The binder covers a largely hydrophobic surface on its target, the protease synthase and sporulation negative regulatory PAI 1 domain protein from Eubacteriales. This surface takes in one face of a helix, the edge of a neighbouring strand and the loop between them. All structures and effects on binding described here come from computation, with nothing measured in the lab.

Target sequence: MAKGFQDQGLGKVLMDKAISMGNDLGKFYLWLGVWEKNRRGIQFYEKHGFYVIGRHPFYMGQEEQTDYIFRKDLR

Starting binder, a 76-residue minibinder: MFYYIIKDKKKGLVALNIPNYKELSEEEKEKILEKIKKEKEKEFPDVEGIRIRIKEGKIELVLFIFEDGINIFLNL

Predicted starting complex, target first:
């Protein structure tokens, strides 16, 4: 299998499916958490119209980390 | 192959073992996913539905569907 096959933007495919489901079900928004240090993920979600609405802690063992809470309005 | 139901990051992952998932018929896969979905709906009483996309034995997308919105998890 060629390496370029893996560069087809699985993230966009999955995001498009989630957006479509939200629209089909008549929902007002999508939301998710993303680790504050995941710069590529943050850029990806901002590109798809998500914006930060808050923060939430999570833990890797005893170490506290922070997720941004992102929201995308559908309606 | 393993099938994972993601509750949320704070509570950890619930791992389910579904041997030979790739070899199951689409009907058998649907029955297993529906059973798991019904069990998880008992754990999230405010959720209206759960949709899980699995490809090659890995969870790619989980949707927790609520009255006003959808909580999503992309396993990239």
């Amino acid at each position: 299998m060629a390496k370029g096959f893996q560069d087809q933007g699985l993230g966009k495919v999955l995001m498009d499916k989630a957006i479509s489901m939200g629209n089909d079900l008549g929902k007002f928004y999508l939301w998710l958490g993303v680790w504050e240090k995941n710069r590529r993920g943050i850029q990806f979600y901002e590109k798809h119209g998500f914006y930060v609405i808050g923060r939430h802690p999570f833990y890797m063992g005893q170490e506290e980390q922070t997720d941004y809470i992102f929201r995308k309005d559908l309606r | 192959m393993f099938y994972y139901i993601i509750k949320d990051k704070k509570k950890g992952l619930v791992a389910l073992n579904i041997p030979n998932y790739k070899e199951l018929s689409e009907e058998e896969k649907e029955k297993i996913l529906e059973k798991i979905k019904k069990e998880k709906e008992k754990e999230f009483p405010d959720v209206e539905g759960i949709r899980i996309r699995i490809k090659e034995g890995k969870i790619e997308l989980v949707l927790f569907i609520f009255e006003d919105g959808i909580n999503i998890f992309l396993n990239l």

At the outset, the binder's fifth strand pairs with the target's strand, with binder Ile70 and Ile72 making backbone hydrogen bonds to target Tyr29 and Trp31. Side chains from the binder's third, fourth and fifth strands lie against the target helix around Leu14, Ala18 and Met21. Each candidate makes two changes to the running best, initially this starting design, and is compared with it.

## Candidate 1: positions 51 and 53

With R51E and R53K, the candidate ranks worse. Both sites are on the binder's third strand. Glu51 rests against target Met21, which Arg51 only grazes. Lys53 keeps Arg53's contact with target Lys17, adds Leu14 and no longer shows the close approach of like charges. These apparent gains leave the decline unexplained, and the starting design stays.

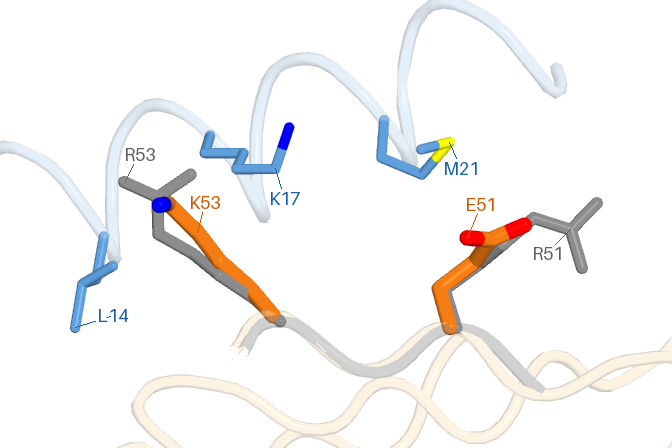
R51E and R53K near target Leu14, Lys17 and Met21, with old side chains in gray, new ones in orange and target residues in blue. In every panel, a dashed line is a polar contact in that particular model; only those that persist from model to model count as bonds in the text.

## Candidate 2: positions 53 and 61

R53K paired with L61R ranks far worse, and no reliable pose emerges. Leu61, on the binder's fourth strand, lightly brushes target Leu14, Lys17 and Ala18. Arginine would bring a positive charge to this mostly nonpolar spot beside a lysine. Since R53K retains a pose in candidate 1, L61R is the likelier cause.

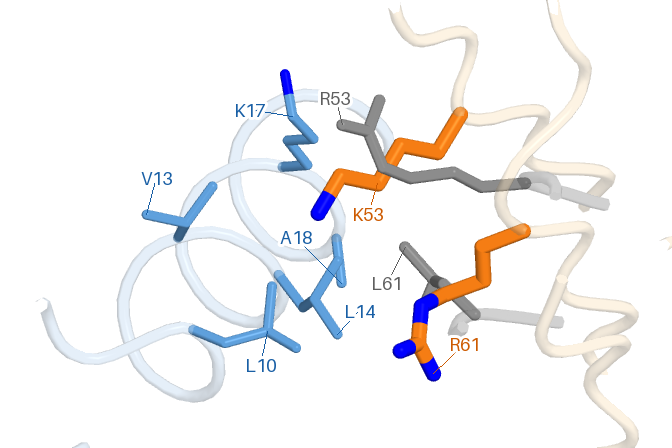
L61R and R53K laid onto the earlier pose, near target Leu14, Lys17 and Ala18.

## Candidate 3: positions 53 and 63

The combination of R53I and L63T ranks far worse, with no trustworthy placement. In the running best, binder Arg53 touches target Lys17, while Leu63 on the fourth strand covers target Ala18 and Met21. The shorter, more polar threonine may cover that patch poorly, though Ile53 could also contribute.

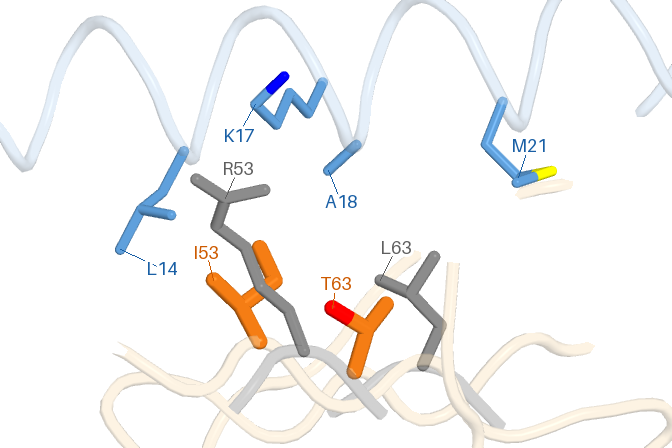
R53I and L63T overlaid on the earlier pose, beside target Leu14, Lys17, Ala18 and Met21.

## Candidate 4: positions 48 and 61

E48D with L61E also ranks far worse and cannot be positioned with confidence. Binder Glu48, on the third strand, forms a salt bridge with target Lys27 that a shorter aspartate may struggle to keep. Both charges have now fared badly at binder position 61, suggesting that it prefers a nonpolar side chain.

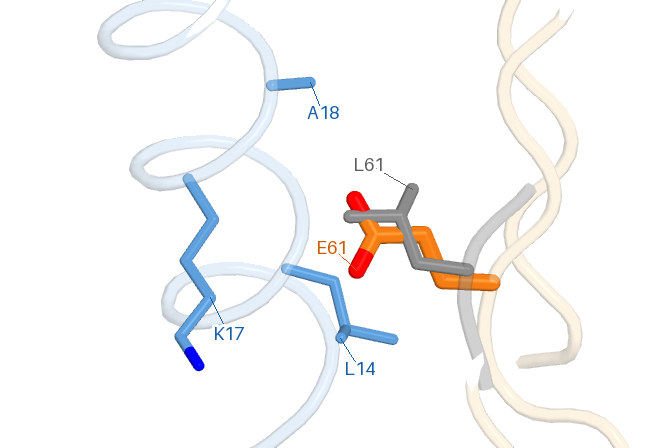
L61E beside target Leu14, Lys17 and Ala18.

## Candidate 5: positions 53 and 67

R53H and E67Y leave the ranking about the same. His53 loses steady contact with the target, shedding both the packing and the like-charge pairing with Lys17. In the binder's loop, Tyr67 hydrogen-bonds to target Lys27 just as Glu67 does; the bond uses backbone, which probably explains the tolerance. The running best is kept.

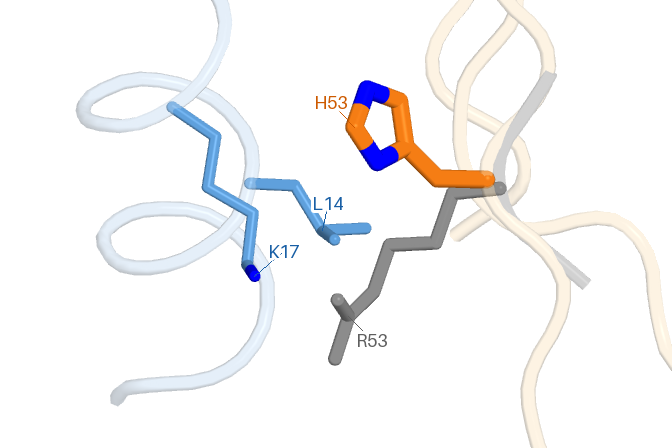
R53H near target Leu14 and Lys17.

## Candidate 6: positions 60 and 68

Introducing E60L and D68W gives a candidate that ranks worse. On the fourth strand, Glu60 lies against target Leu14, whereas Leu60 only skims it and Leu10. In the loop, Trp68 preserves Asp68's backbone bond with target Phe28 and its contact with Tyr29, but swaps packing on Phe28 for Trp31. Binder Ile72 also loses target Met15. Extra hydrophobicity alone does not appear to improve the fit.

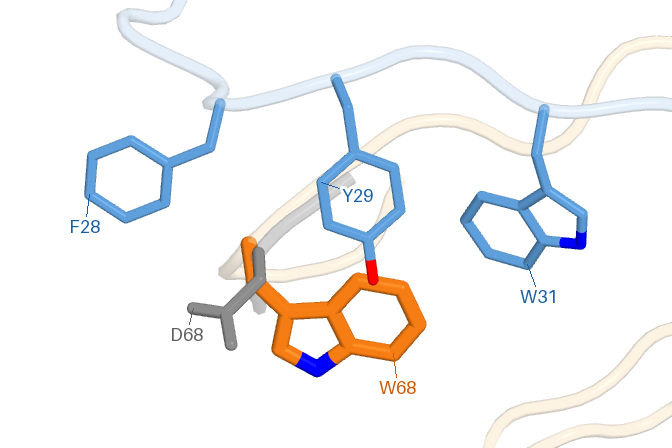
D68W alongside target Phe28, Tyr29 and Trp31.

## Candidate 7: positions 63 and 70

L63Y plus I70L ranks far worse, without a dependable pose. Binder Ile70 normally nestles against target Met21, Lys27 and Leu30 while its backbone pairs with the target strand. Leucine lacks the branch near the backbone that suits isoleucine to strands, and tyrosine may crowd target Ala18 and Met21 at Leu63's site. Either could be responsible.

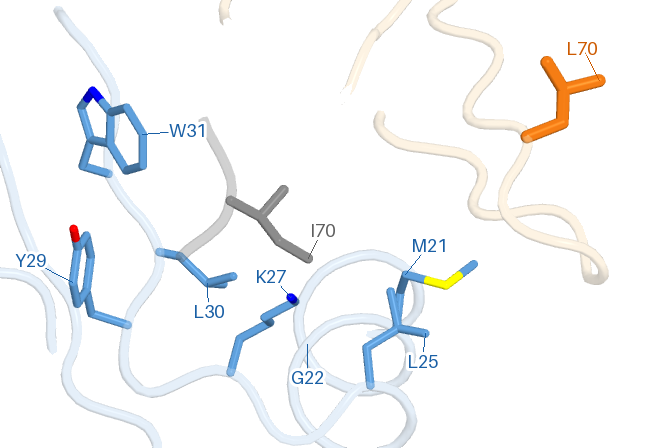
I70L placed on the earlier pose, among target Met21, Lys27, Tyr29, Leu30 and Trp31.

## Candidate 8: positions 63 and 67

The candidate carrying L63F and E67Y ranks far worse, and its placement is again uncertain. Tyr67 is tolerated in candidate 5, with the backbone bond to target Lys27 intact, so suspicion falls on Phe63. The patch over target Ala18 and Met21 seems to need leucine's shape as well as its hydrophobicity.

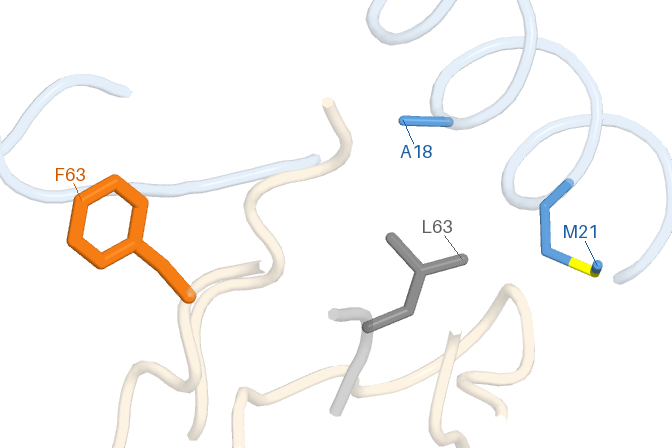
L63F superimposed on the earlier pose, next to target Ala18 and Met21.

## Candidate 9: positions 40 and 59

K40L together with I59A ranks better. Position 40, in the binder's helix, makes no lasting target contact with either side chain. On the fourth strand, Ala59 touches target Leu10, whereas Ile59 has no regular partner. The smaller residue may let the strand settle closer, but contacts are also lost, including binder Leu74 with target Met15, so the explanation is incomplete. Both changes enter the running best.

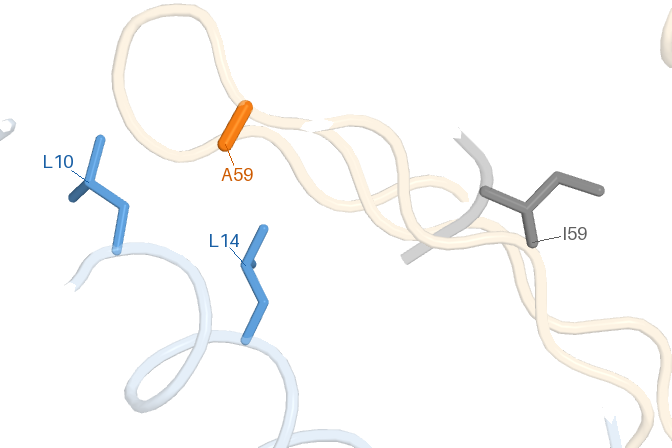
I59A near target Leu10 and Leu14, with the old binder laid onto the new pose.

## Candidate 10: positions 4 and 67

Adding Y4E and E67K, the design ranks better again. Tyr4, on the binder's first strand, touches target Phe58 and hydrogen-bonds to target Asp67; Glu4 gives up both. Binder Lys67 keeps the backbone bond to target Lys27. Elsewhere, binder Lys10 gains a backbone hydrogen bond to target His56, and binder Lys11 settles against target His56 and Phe58. Removing the tyrosine may make room for that loop, although neither change is tested alone. Both are carried forward.

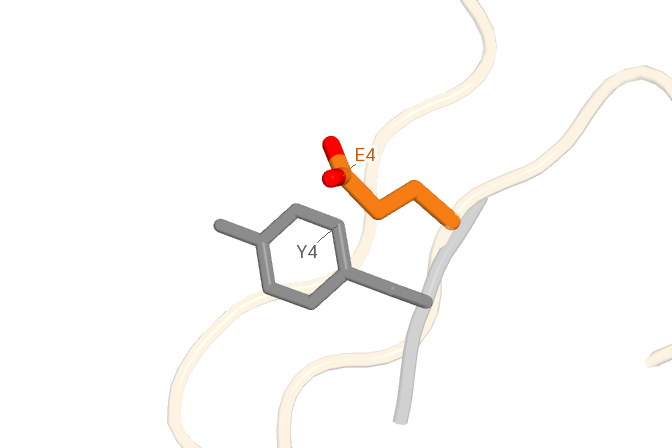
Y4E with the old binder laid onto the new pose, where no target residue is near enough to be drawn.

## Candidate 11: positions 53 and 63

With R53F and L63Q, the result ranks far worse. Arg53 now lies on target Leu14 near Lys17, whereas Phe53 touches only Lys17. Gln63 retains target Met21 but loses Ala18, and binder Ile72 loses target Leu30. A polar amide plausibly disturbs this hydrophobic centre, consistent with the other replacements of Leu63.

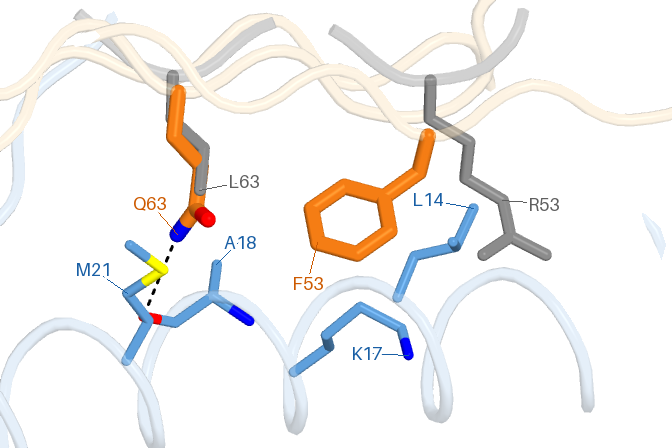
L63Q and R53F facing target Leu14, Lys17, Ala18 and Met21.

## Candidate 12: positions 60 and 76

E60D and L76H make no real difference to the ranking. Asp60 keeps Glu60's contact with target Leu14. At the binder's end, His76 trades Leu76's packing on target Leu10 and Gly11 for backbone bonds with target Gly4 and Phe5, while binder Lys10 loses its bond to target His56. Gains and losses may cancel, and neither change is kept.

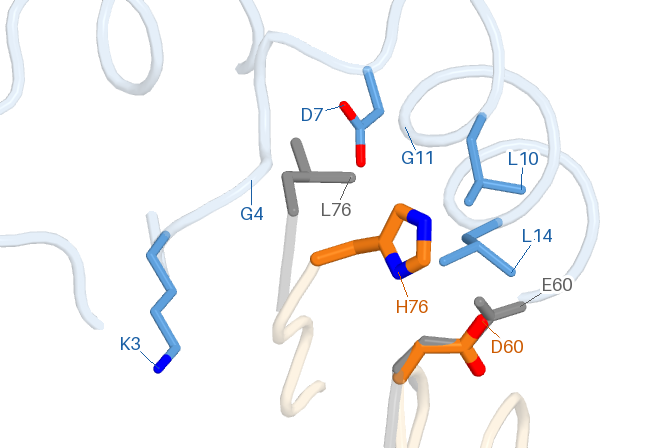
L76H and E60D near target Gly4, Leu10, Gly11 and Leu14.

## Candidate 13: positions 8 and 70

D8N combined with I70T ranks far worse and yields no convincing pose. Asp8, in a binder loop, only grazes target Phe58, making Ile70 the more probable loss. Threonine keeps the branching but is smaller and carries a hydroxyl, likely a poor match for target Met21 and Leu30.

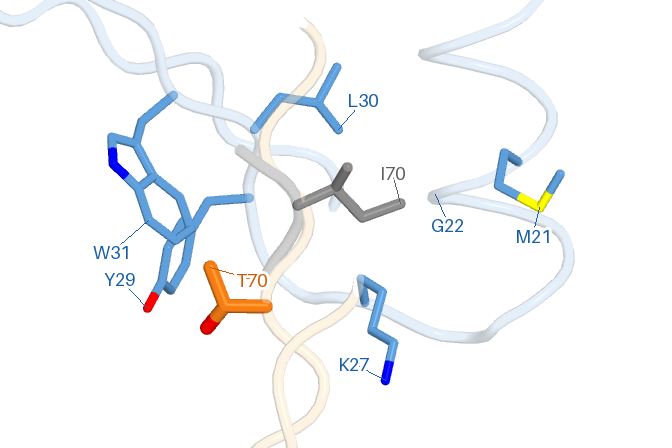
I70T laid onto the earlier pose, by target Met21, Lys27, Tyr29, Leu30 and Trp31.

## Candidate 14: positions 11 and 74

The ranking is essentially unchanged by K11R and L74F. In the binder's loop, Arg11 keeps Lys11's salt bridge with target Asp67 and its contact with Phe58, but loses His56. On the fifth strand, Phe74 adds target Met15 and Leu32 to Leu74's partners, Leu14 and Tyr45. There seems to be room for a ring, without a net benefit in this pairing, so the running best stands.

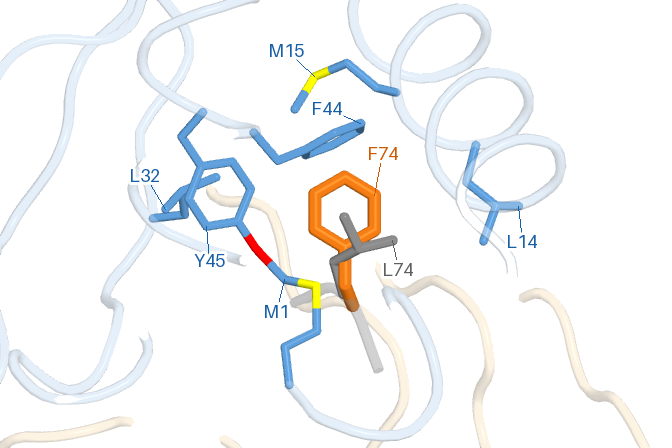
L74F among target Leu14, Met15, Leu32, Phe44 and Tyr45.

## Candidate 15: positions 51 and 69

A candidate with R51F and G69S ranks about level. Phe51 keeps the contact Arg51 now makes with target Met21 and adds Lys17. At the start of the fifth strand, Ser69 touches target Tyr29 and hydrogen-bonds to Trp31, both of which Gly69 scarcely reaches. Binder Phe66 and Asp68 lose their packing on target Trp31 and Tyr29, respectively, perhaps offsetting the gain. Neither change is adopted.

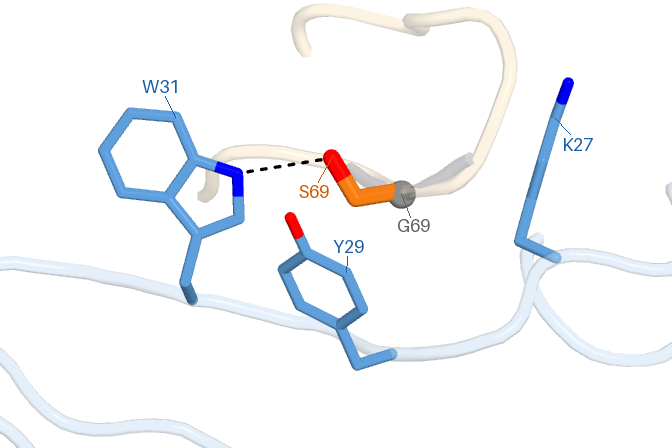
G69S beside target Lys27, Tyr29 and Trp31.

## Candidate 16: positions 68 and 74

D68E with L74M ranks worse. Glu68 reproduces Asp68's contacts with target Phe28 and Tyr29, and Met74 adds target Met15 and Phe44 to those of Leu74. However, the pose shifts, and binder Lys10 and Lys11 both lose target His56. That loss may outweigh the local gains, though which change moves the binder is unclear.

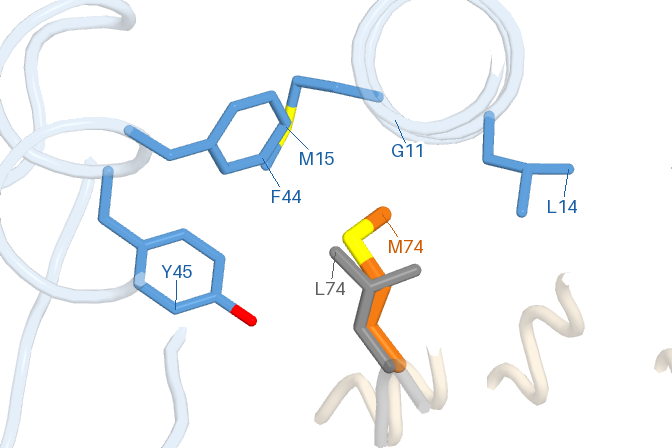
L74M near target Leu14, Met15, Phe44 and Tyr45.

## Candidate 17: positions 69 and 70

Together, G69W and I70Y rank far worse, leaving no credible pose. Two large rings replace a glycine with little target contact and the isoleucine seated against target Met21, Lys27 and Leu30. They probably obstruct the strand pairing with target Tyr29 and Trp31.

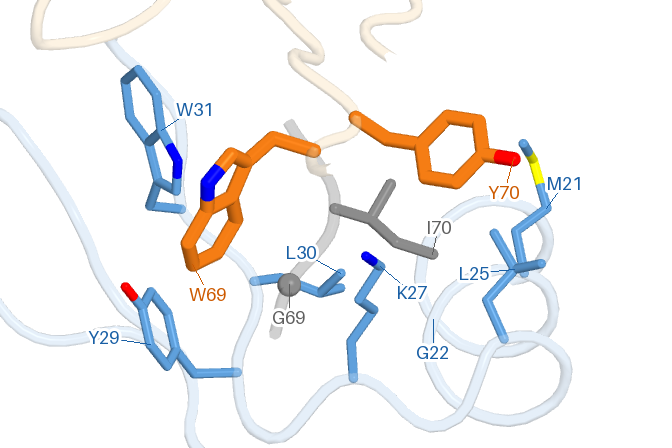
I70Y and G69W overlaid on the earlier pose, around target Met21, Lys27, Tyr29, Leu30 and Trp31.

## Candidate 18: positions 10 and 72

K10R and I72L rank on a par with the running best. Arg10 preserves Lys10's backbone bond and packing with target His56 and adds Pro57. Leu72 retains Ile72's backbone pairing with target Trp31 and its contacts with Ala18, Leu30 and Leu32, adding Met15. Both conservative changes appear to fit, but neither is kept.

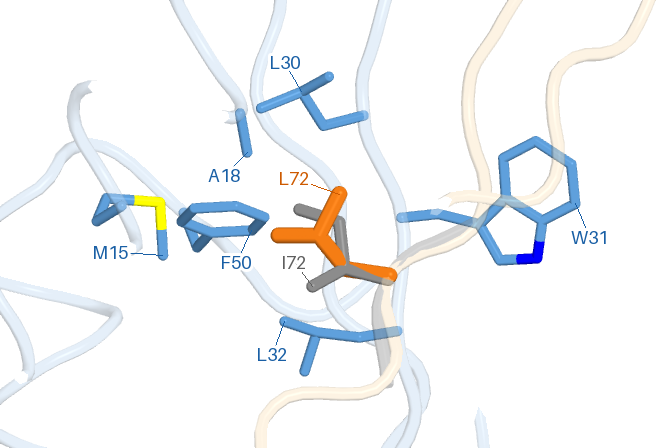
I72L surrounded by target Met15, Ala18, Leu30, Trp31 and Leu32.

## What the predictions favor

The overall best is candidate 10, carrying Y4E, K40L, I59A and E67K. It ranks far better than the start, and its interface is predicted with confidence.

Final binder sequence: MFYEIIKDKKKGLVALNIPNYKELSEEEKEKILEKIKKELEKEFPDVEGIRIRIKEGKAELVLFIFKDGINIFLNL

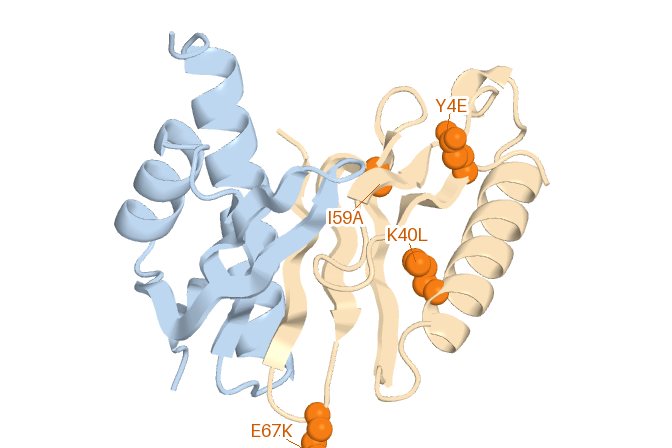
The whole final complex, with the target in pale blue, the binder in pale orange and side chains that differ from the start as orange spheres.

The predictions favor a binder that pairs a strand with target Tyr29 and Trp31 and covers the adjacent helix with aliphatic side chains. Binder Leu63, over target Ala18 and Met21, and Ile70, against target Met21 and Leu30, look least replaceable: every candidate altering either ranks far worse, though always with a second change present. Binder position 72 accepts isoleucine or leucine, and 74 leucine or phenylalanine.

Around that centre, the modelled interface favors lysine or arginine at binder positions 10 and 11, facing target His56, Phe58 and Asp67, and retains binder Glu48 opposite target Lys27. Binder position 67 bonds through its backbone and accepts varied side chains. The gains come with changes outside the centre, including a small residue at binder position 59 and removal of Tyr4, each as part of a pair.

The predictions argue against charge at binder position 61, polar or aromatic replacements at 63 and 70, and lengthening Asp68 or adding bulk that crowds the paired strand.